# Fitting a helical minibinder to a phage capsid protein

The binder covers a surface of strands, loops and short helices on a phage capsid protein from the Terrabacteria group. Tyrosines and aliphatic patches lie among charged side chains, facing the 76-residue binder's three helices.

Target sequence: MPADANMQKAADFAKVSAVDFAARFETNINQLAELLGITRRIEKKPGQVVKTYKVTGKLEDGNVAEGEVIPLSKYKTEVGEIFELKLKKWRKQTSYEAINDKGYEQAVEDTDAKMLRDVQEGIRKDFFDFLPTGTGAASGEGLQGALAACWTKNQVLWEDTDASGYLYFVNPEDIGEYLAKKDVTVQTAFGMTYLEAFLGIYDVLVYTGVPKGKVITTAKDNIILYYTNPKNGDVAKAFEFVTDTTGLIGVHRTVDYDDLTTKTTVLTGSKLFAEVMDGIVVCAIEAPSATPAPNPAG

Starting binder: GSLEERLRRVHVKARMRVRDYDLDPDVIERLFQRAVRRVARRYAARGADDDDFEEIMEEAYEELEEDAEEYQAEQQ

A model of the two together, with the target as the first chain:
């Protein structure tokens, strides 16, 4: 009777709030993908590997094999890094005391907001820890010189590839003074600041995860969103997750009488990645009058 | 630029030509190396030299695109 109605209301809220969490995540990452121009979204299975490419080898004087005009057999692209796409998991708990003090709905919302931020931070961290491993190199004097050097590398490297545009990743400590002096169009996506057409030609993403003193750049077309749908595969027979419409994230809530908490698990296999390592240029910002940093070998 | 820089651009262009196919990077590299060798042998039979590099690469990209499409279809 009344107790049954109250239990149904709590179950309905738990389901609706899980759907809302997943939808907010999907909205936020879609906004990021739109700003970055990412069109490649590739579903993978948990445990599936992805590979980067890099150019390796040594060009040597010597015999070219008979019938071989180009020494590509001596200078080749190899698999760079191999990543296993693992599900990342976040857990939170909402205590009996918090529920008693605030009510179930408010206690859940308070912890959901924090959890969403933590999930998004985890995805950002992984991507920006990866970017500096790019094998392209440049240097330029000051932020403006570094951006121009990046632009030059992109024009040469991506020539005749139908690249749709380039992104420039910058630490706020390296660009802040320019923001005070310029009118810029500013947007925020996934906890990061986006500047469209900075200095007229640079689409800049500003984030503290970018190494200070560097500009990192790549083509928009080199960026891929991988994901694993938590409702796919045999694991869906054992686990029931609420997901967003695409399957980028899974949410599950349960009660744990062992410590009198409501536990929420969020998992995602969503990962931003760039495939061609030579297409990621790490550019040093040199002090005025400094000698430009040397290009890395090969 | 240098031969190394030129080969780097070749690598980038090859990946871009087939970016819309959902293929393992190892497969793409294998297909590209085969295409380059096939085209280079045809040019070598005609007495080709370094001046033919851009033509060889463009034909190789076209063969790579065809091979990638066929390979993806066979994975269906």
């Amino acid at each position: 009777m009344p107790a049954d109605a109250n239990m149904q209301k709590a179950a309905d809220f738990a389901k609706v709030s899980a759907v809302d969490f997943a939808a907010r995540f999907e909205t936020n990452i879609n906004q990021l993908a739109e700003l970055l121009g990412i069109t490649r979204r590739i579903e993978k299975k948990p445990g599936q590997v992805v590979k980067t490419y890099k150019v390796t080898g040594k060009l040597e004087d010597g015999n070219v094999a008979e019938g071989e005009v180009i020494p590509l057999s001596k200078y080749k692209t190899e698999v760079g890094e191999i990543f296993e796409l693992k599900l990342k998991k976040w857990r939170k708990q909402t205590s009996y005391e918090a529920i008693n003090d605030k009510g179930y709905e408010q206690a859940v919302e308070d912890t959901d907001a924090k959890m969403l931020r933590d999930v998004q931070e985890g995805i950002r961290k992984d991507f920006f820890d990866f970017l500096p491993t790019g094998t392209g190199a440049a240097s330029g004097e000051g932020l403006q010189g570094a951006l121009a050097a990046c632009w030059t590398k992109n024009q040469v490297l991506w020539e005749d590839t139908d690249a749709s545009g380039y992104l420039y990743f910058v630490n706020p400590e390296d660009i802040g003074e320019y923001l005070a002096k310029k009118d810029v169009t500013v947007q925020t996506a996934f906890g990061m600041t986006y500047l469209e057409a900075f200095l007229g030609i640079y689409d800049v993403l500003v984030y503290t995860g970018v190494p200070k003193g560097k500009v990192i750049t790549t083509a928009k077309d080199n960026i891929i969103l991988y994901y694993t749908n938590p409702k796919n595969g045999d694991v869906a027979k054992a686990f029931e997750f609420v997901t967003d419409t695409t399957g980028l994230i899974g949410v599950h809530r349960t009660v744990d009488y062992d410590d009198l908490t409501t536990k929420t698990t969020v998992l995602t296999g969503s990962k931003l990645f760039a495939e061609v390592m030579d297409g990621i240029v790490v550019c040093a910002i040199e002090a005025p009058s400094a000698t430009p940093a040397p290009n890395p070998a090969g | 630029g240098s031969l190394e820089e030129r080969l780097r651009r070749v690598h980038v262009k090859a990946r871009m030509r087939v970016r819309d196919y959902d293929l393992d990077p190892d497969v793409i590299e294998r297909l590209f190396q085969r295409a380059v060798r096939r085209v280079a042998r045809r040019y070598a039979a005609r007495g080709a030299d370094d001046d033919d590099f851009e033509e060889i690469m463009e034909e190789a990209y076209e063969e790579l695109e065809e091979d990638a499409e066929e390979y993806q279809a066979e994975q269906q």

All structures and binding effects here come from computational prediction, not laboratory measurement. Each mutant is made from, and compared with, the best binder so far, called the template. Mutations always refer to the binder.

## Helix 1 and its surroundings

In helix 1, Leu3 touches target Leu59, and Val12 meets target Leu157 and Trp158. What do Leu3→Phe and Val12→Gly do?

Result: The pair is predicted to impair binding, and no reliable complex emerges. Glycine may both strip away nonpolar contact and loosen the helix, though its effect is not isolated.

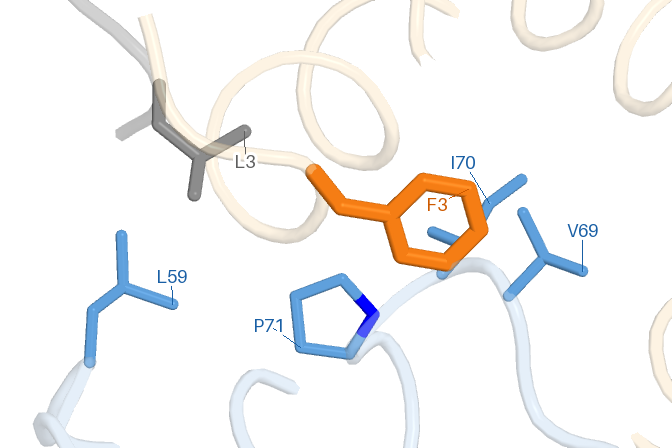
Leu3→Phe, overlaid on the template's pose, near target Leu59, Ile70 and Pro71 (old side chain gray, new orange, target blue). These views use one predicted model apiece and draw its polar contacts as dashes; some don't hold up in repeat predictions, and the text doesn't count them.

Glu5 grazes target Val156, His11 and Arg15 share target Tyr53, and Arg19 reaches target Arg40 and Asp221. How does a mutant with Glu5→Asp, His11→Phe, Arg15→Glu and Arg19→Phe fare?

Result: Affinity is expected to fall. The binder's placement is uncertain, but losing two arginines may upset its match with nearby acidic groups.

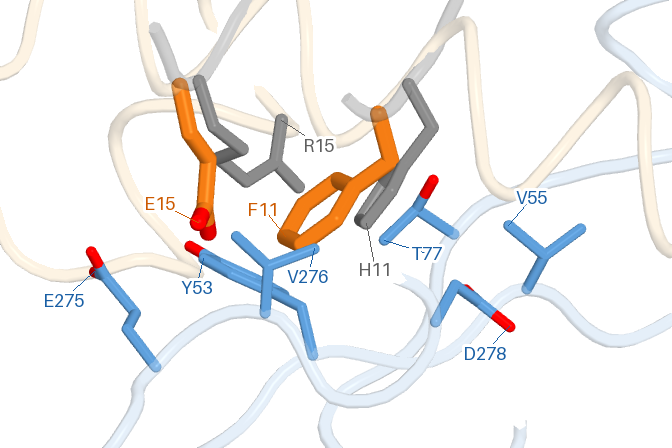
His11→Phe and Arg15→Glu on the template's pose, with target Tyr53, Thr77 and Glu275.

Arg9 rests against target Val156 and Leu157, while loop residue Asp49 brushes target Val69. What follows from Arg9→Ser and Asp49→Glu?

Result: These mutations are expected to reduce affinity. No dependable pose is found; perhaps serine is too short to cover the same patch.

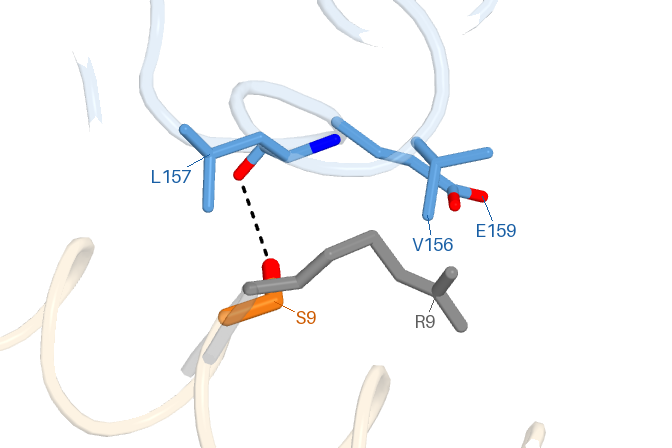
Arg9→Ser beside target Val156, Leu157 and Glu159.

What about Arg9→Met at that patch, together with Glu29→Thr, where helix 2 meets target Tyr53 and Thr77?

Result: Predicted binding is impaired, again without a trustworthy pose. Methionine keeps a long chain, so the lost charge or the change at position 29 may be responsible.

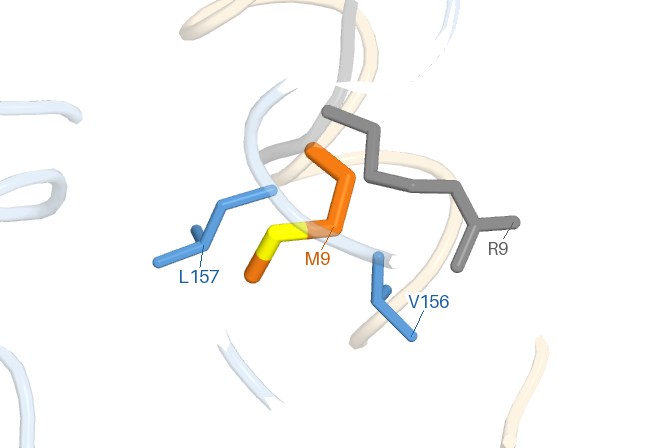
Arg9→Met beside target Val156 and Leu157.

Glu4 has no steady partner, Arg8 forms a salt bridge with target Asp278, and Pro25 and Glu29 both touch target Tyr53. What happens with Glu4→Gly, Arg8→Trp, Pro25→Lys and Glu29→Trp?

Result: The set is predicted to impair binding and leaves the docking unresolved. Two tryptophans could crowd the interface, and glycine could weaken helix 1.

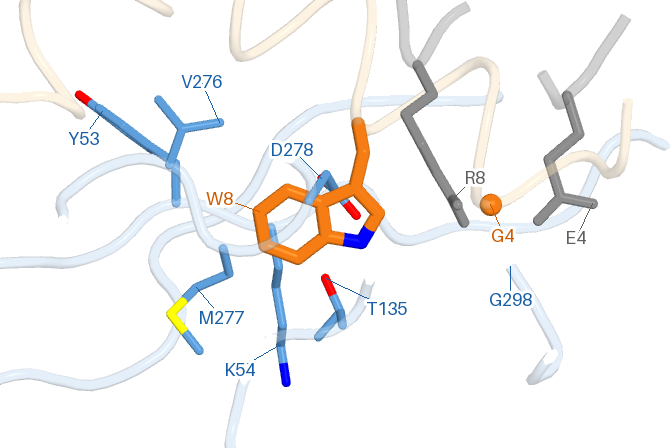
Arg8→Trp and Glu4→Gly on the template's pose, near target Tyr53, Val276 and Asp278.

Leu7 lies against target Tyr75. How does Leu7→Tyr perform alongside Arg8→Ile, which replaces the partner of target Asp278?

Result: The pair is expected to enhance affinity, and this mutant becomes the template. Tyr7 spreads over target Ile70, Pro71, Leu72 and Tyr75, while Ile8 touches target Val55 and Asp278. Broader nonpolar contact probably outweighs the lost salt bridge.

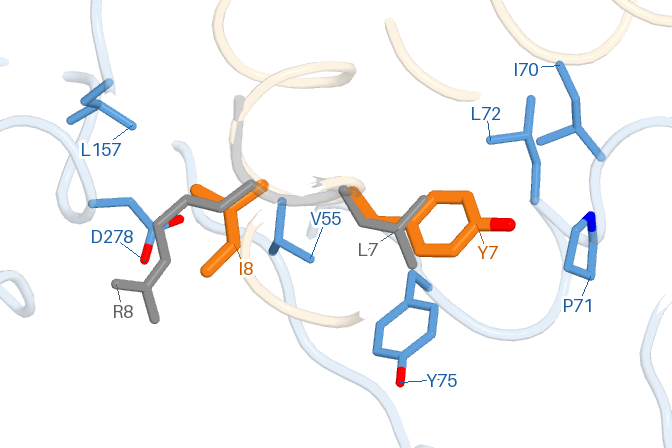
Leu7→Tyr and Arg8→Ile among target Val55, Pro71, Leu72, Tyr75 and Asp278.

Leu3 still meets target Leu59. Arg15 lies on target Tyr53 and Val276 and pairs with target Glu275, close to the like charge of target Arg40. What do Leu3→His and Arg15→Gln bring?

Result: A large loss of affinity is expected, with no credible pose. Losing the salt bridge and a nonpolar side chain may cost more than any relief from repulsion.

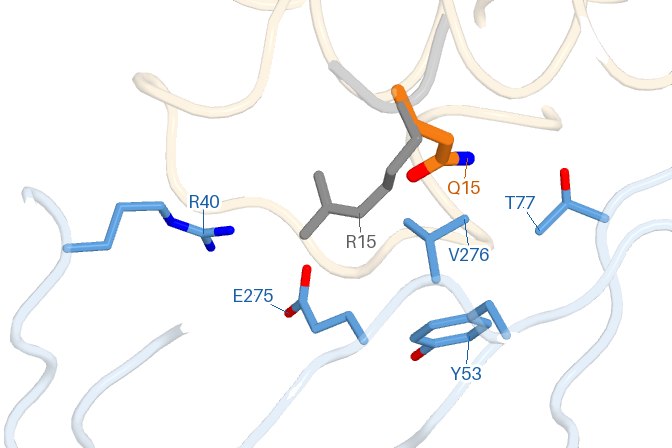
Arg15→Gln near target Arg40, Tyr53 and Glu275.

## Helix 2 and the target's strands

Asp26 in helix 2 skims target Val79, and Phe53 in helix 3 covers target Ile70. What is the effect of Asp26→Phe with Phe53→Ala?

Result: They are predicted to impair binding. Phe26 gains target Thr77, Glu78 and Val79, but Ala53 only brushes target Val69. The new ring apparently does not compensate for the one removed.

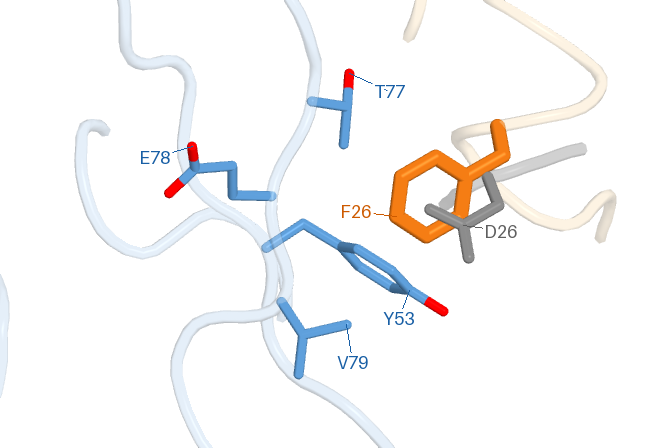
Asp26→Phe with target Tyr53, Thr77, Glu78 and Val79.

Ile8 contacts target Val55 and Asp278, while Glu29 touches target Lys76 and hydrogen bonds to target Thr77. How do Ile8→Thr and Glu29→Asp fare?

Result: Expected affinity drops sharply, and the binder cannot be placed reliably. Threonine offers less nonpolar surface, and aspartate may fall short of those hydrogen bonds.

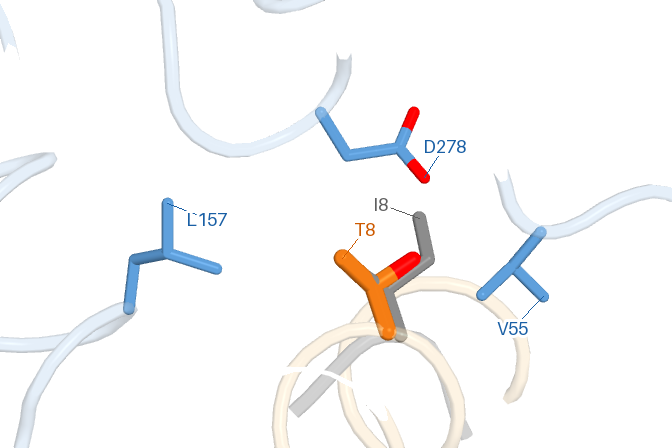
Ile8→Thr near target Val55, Leu157 and Asp278.

Glu4 now touches target Tyr75, and Pro25 starts helix 2 against target Lys51 and Tyr53. What comes of Glu4→Phe and Pro25→Ile?

Result: Predicted binding is essentially unchanged, so the template stays. Phe4 meets target Val55 and Thr56, Ile25 keeps only target Tyr53, and binder Glu29 loses its bond to the target backbone. Gains and losses plausibly cancel.

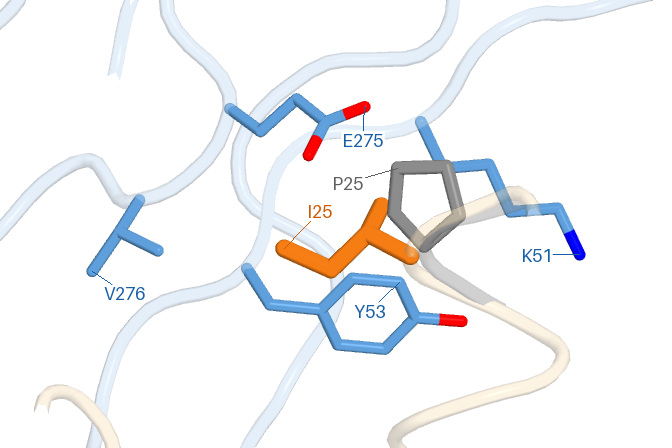
Pro25→Ile near target Lys51 and Tyr53, with the template overlaid on the mutant's pose.

## Helices 1 and 2 against the aromatic patches

With Glu4 on target Tyr75 and Val12 on target Leu157 and Trp158, what do Glu4→Lys and Val12→Ile do?

Result: The pair is predicted to improve binding, and both are carried forward. The pose shifts: Lys4 meets target Gly57, and binder Asp24 pairs with target Lys44. Ile12 keeps valine's partners and may fill the space beside them more fully.

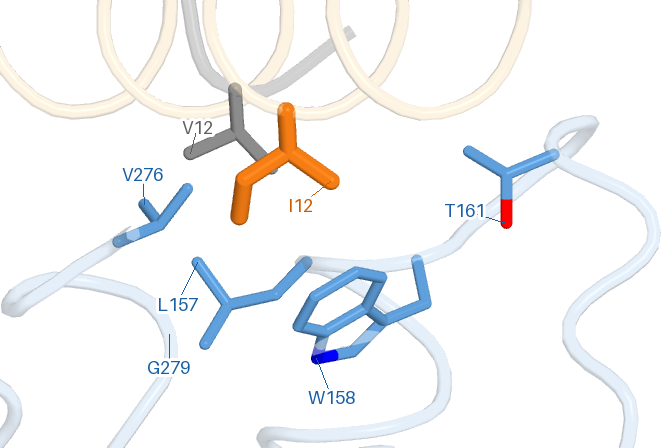
Val12→Ile beside target Leu157, Trp158 and Val276.

Tyr7 nestles among target Val55, Leu59, Leu72 and Tyr75 and hydrogen bonds to the backbone of target Pro71. Asp26 and Glu29 touch target Tyr53, Glu29 bonds to target Thr77, and loop residue Ala48 grazes target Val69. What follows from Tyr7→Phe, Asp26→Glu, Glu29→Val and Ala48→Gly?

Result: They are expected to reduce affinity greatly. In a shifted pose, Phe7 only skims target Val55, Val29 retains target Tyr53, and Glu26 and Gly48 lack steady partners. The lost hydrogen bonds may have held both helices in place.

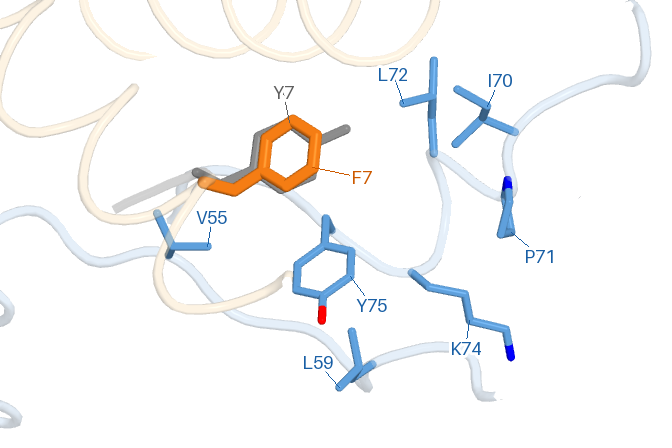
Tyr7→Phe among target Val55, Pro71, Leu72 and Tyr75.

Gln33 in helix 2 leans on target Tyr75. What does Gln33→Asn do alone?

Result: It is expected to enhance affinity and joins the template. Asn33 only brushes target Tyr75 and Thr77, while binder Val36 gains target Tyr75 and binder Ala40 gains target Leu72. The benefit may be indirect, arising from how helix 2 settles.

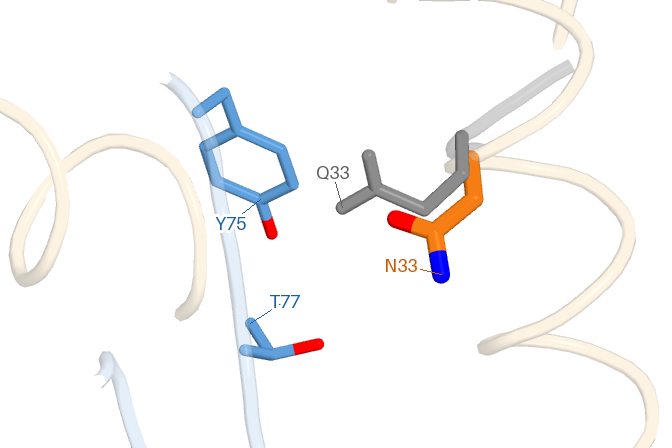
Gln33→Asn beside target Tyr75 and Thr77.

Ile12 sits against target Leu157 and Trp158. What happens with Ile12→Val alone?

Result: This reversal is predicted to impair binding severely. Valine touches the same partners, but binder His11 loses target Val55 and binder Asp26 loses a hydrogen bond to target Tyr53. Isoleucine's extra carbon probably helps seat the binder.

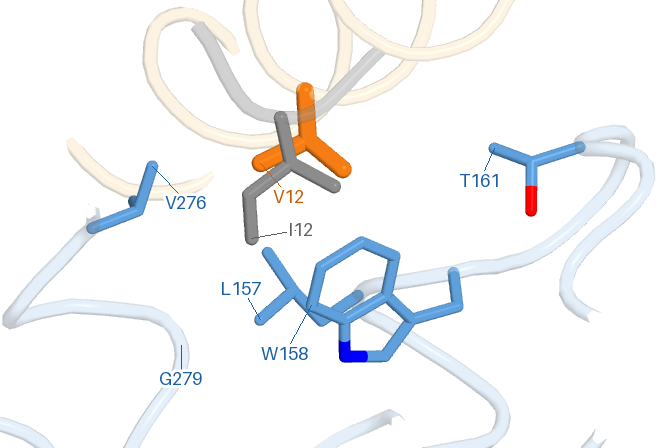
Ile12→Val beside target Leu157, Trp158 and Val276.

Arg9 now pairs with target Glu159, Glu29 touches target Tyr53 and bonds to target Thr77, Asn33 skims target Tyr75 and Thr77, and Glu70 in helix 3 has no steady partner. How do Arg9→Lys, Glu29→His, Asn33→Glu and Glu70→Arg fare?

Result: Predicted binding improves, and all four are kept. Lys9 retains the salt bridge and adds target Val156, His29 adds target Glu78, and both His29 and Glu33 hydrogen bond to target Thr77. Arg70 remains unengaged. The richer bonding may help, but no single mutation can be credited.

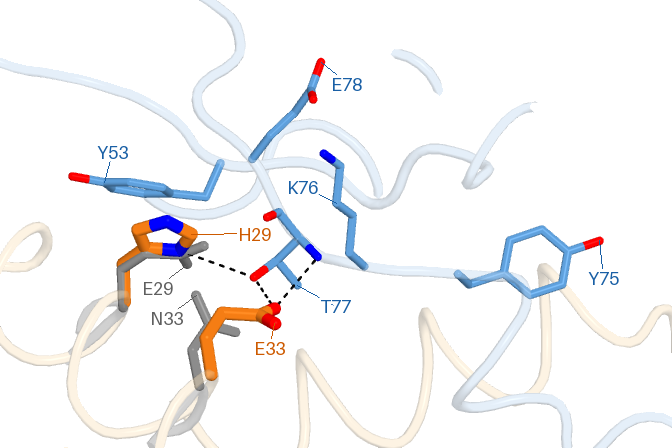
Glu29→His and Asn33→Glu with target Tyr53, Thr77 and Glu78.

His11 lies between target Tyr53, Thr77 and Val276. What does His11→Phe do alone?

Result: It is expected to reduce affinity markedly. Phe11 keeps the same neighbours, so its own contacts do not explain the drop. Binder Arg15 leaves target Tyr53 and approaches target Arg40, suggesting that the larger, nonpolar ring disturbs the local fit.

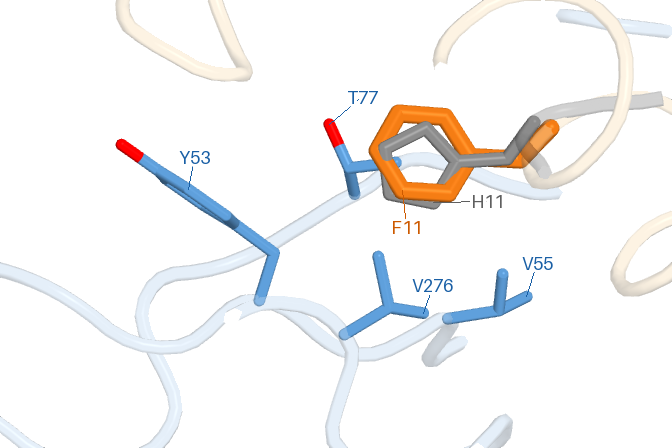
His11→Phe among target Tyr53, Val55, Thr77 and Val276.

## The whole interface

The best design carries Glu4→Lys, Leu7→Tyr, Arg8→Ile, Arg9→Lys, Val12→Ile, Glu29→His, Gln33→Glu and Glu70→Arg. Its interface is modelled with confidence, and its predicted binding is far better than the starting binder's.

Final binder: GSLKERYIKVHIKARMRVRDYDLDPDVIHRLFERAVRRVARRYAARGADDDDFEEIMEEAYEELEEDAERYQAEQQ

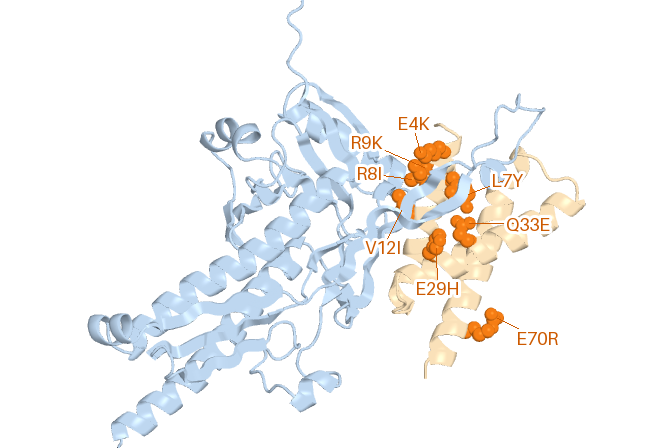
The final complex, with the target pale blue, the binder pale orange and side chains that differ from the start as orange spheres.

The predictions favor a closely fitted helix 1. The clearest preferences are isoleucine over valine at binder position 12, against target Leu157 and Trp158, and histidine over phenylalanine at 11, beside target Tyr53. Combined mutations also support tyrosine at 7 near target Tyr75, isoleucine at 8 on target Val55, and long positive side chains at 9 and 15 facing target Glu159 and Glu275.

On helix 2, they favor side chains at 29 and 33 that can hydrogen bond to target Thr77. On helix 3, they suggest keeping Phe53 against target Pro71 and Leu72.

Less certainly, they argue against glycine in helix 1, removing the positive charge at 9 or 15, and short side chains or tryptophan at 29. At positions 11 and 12, even a modest swap that preserves the same partners can carry a large predicted cost.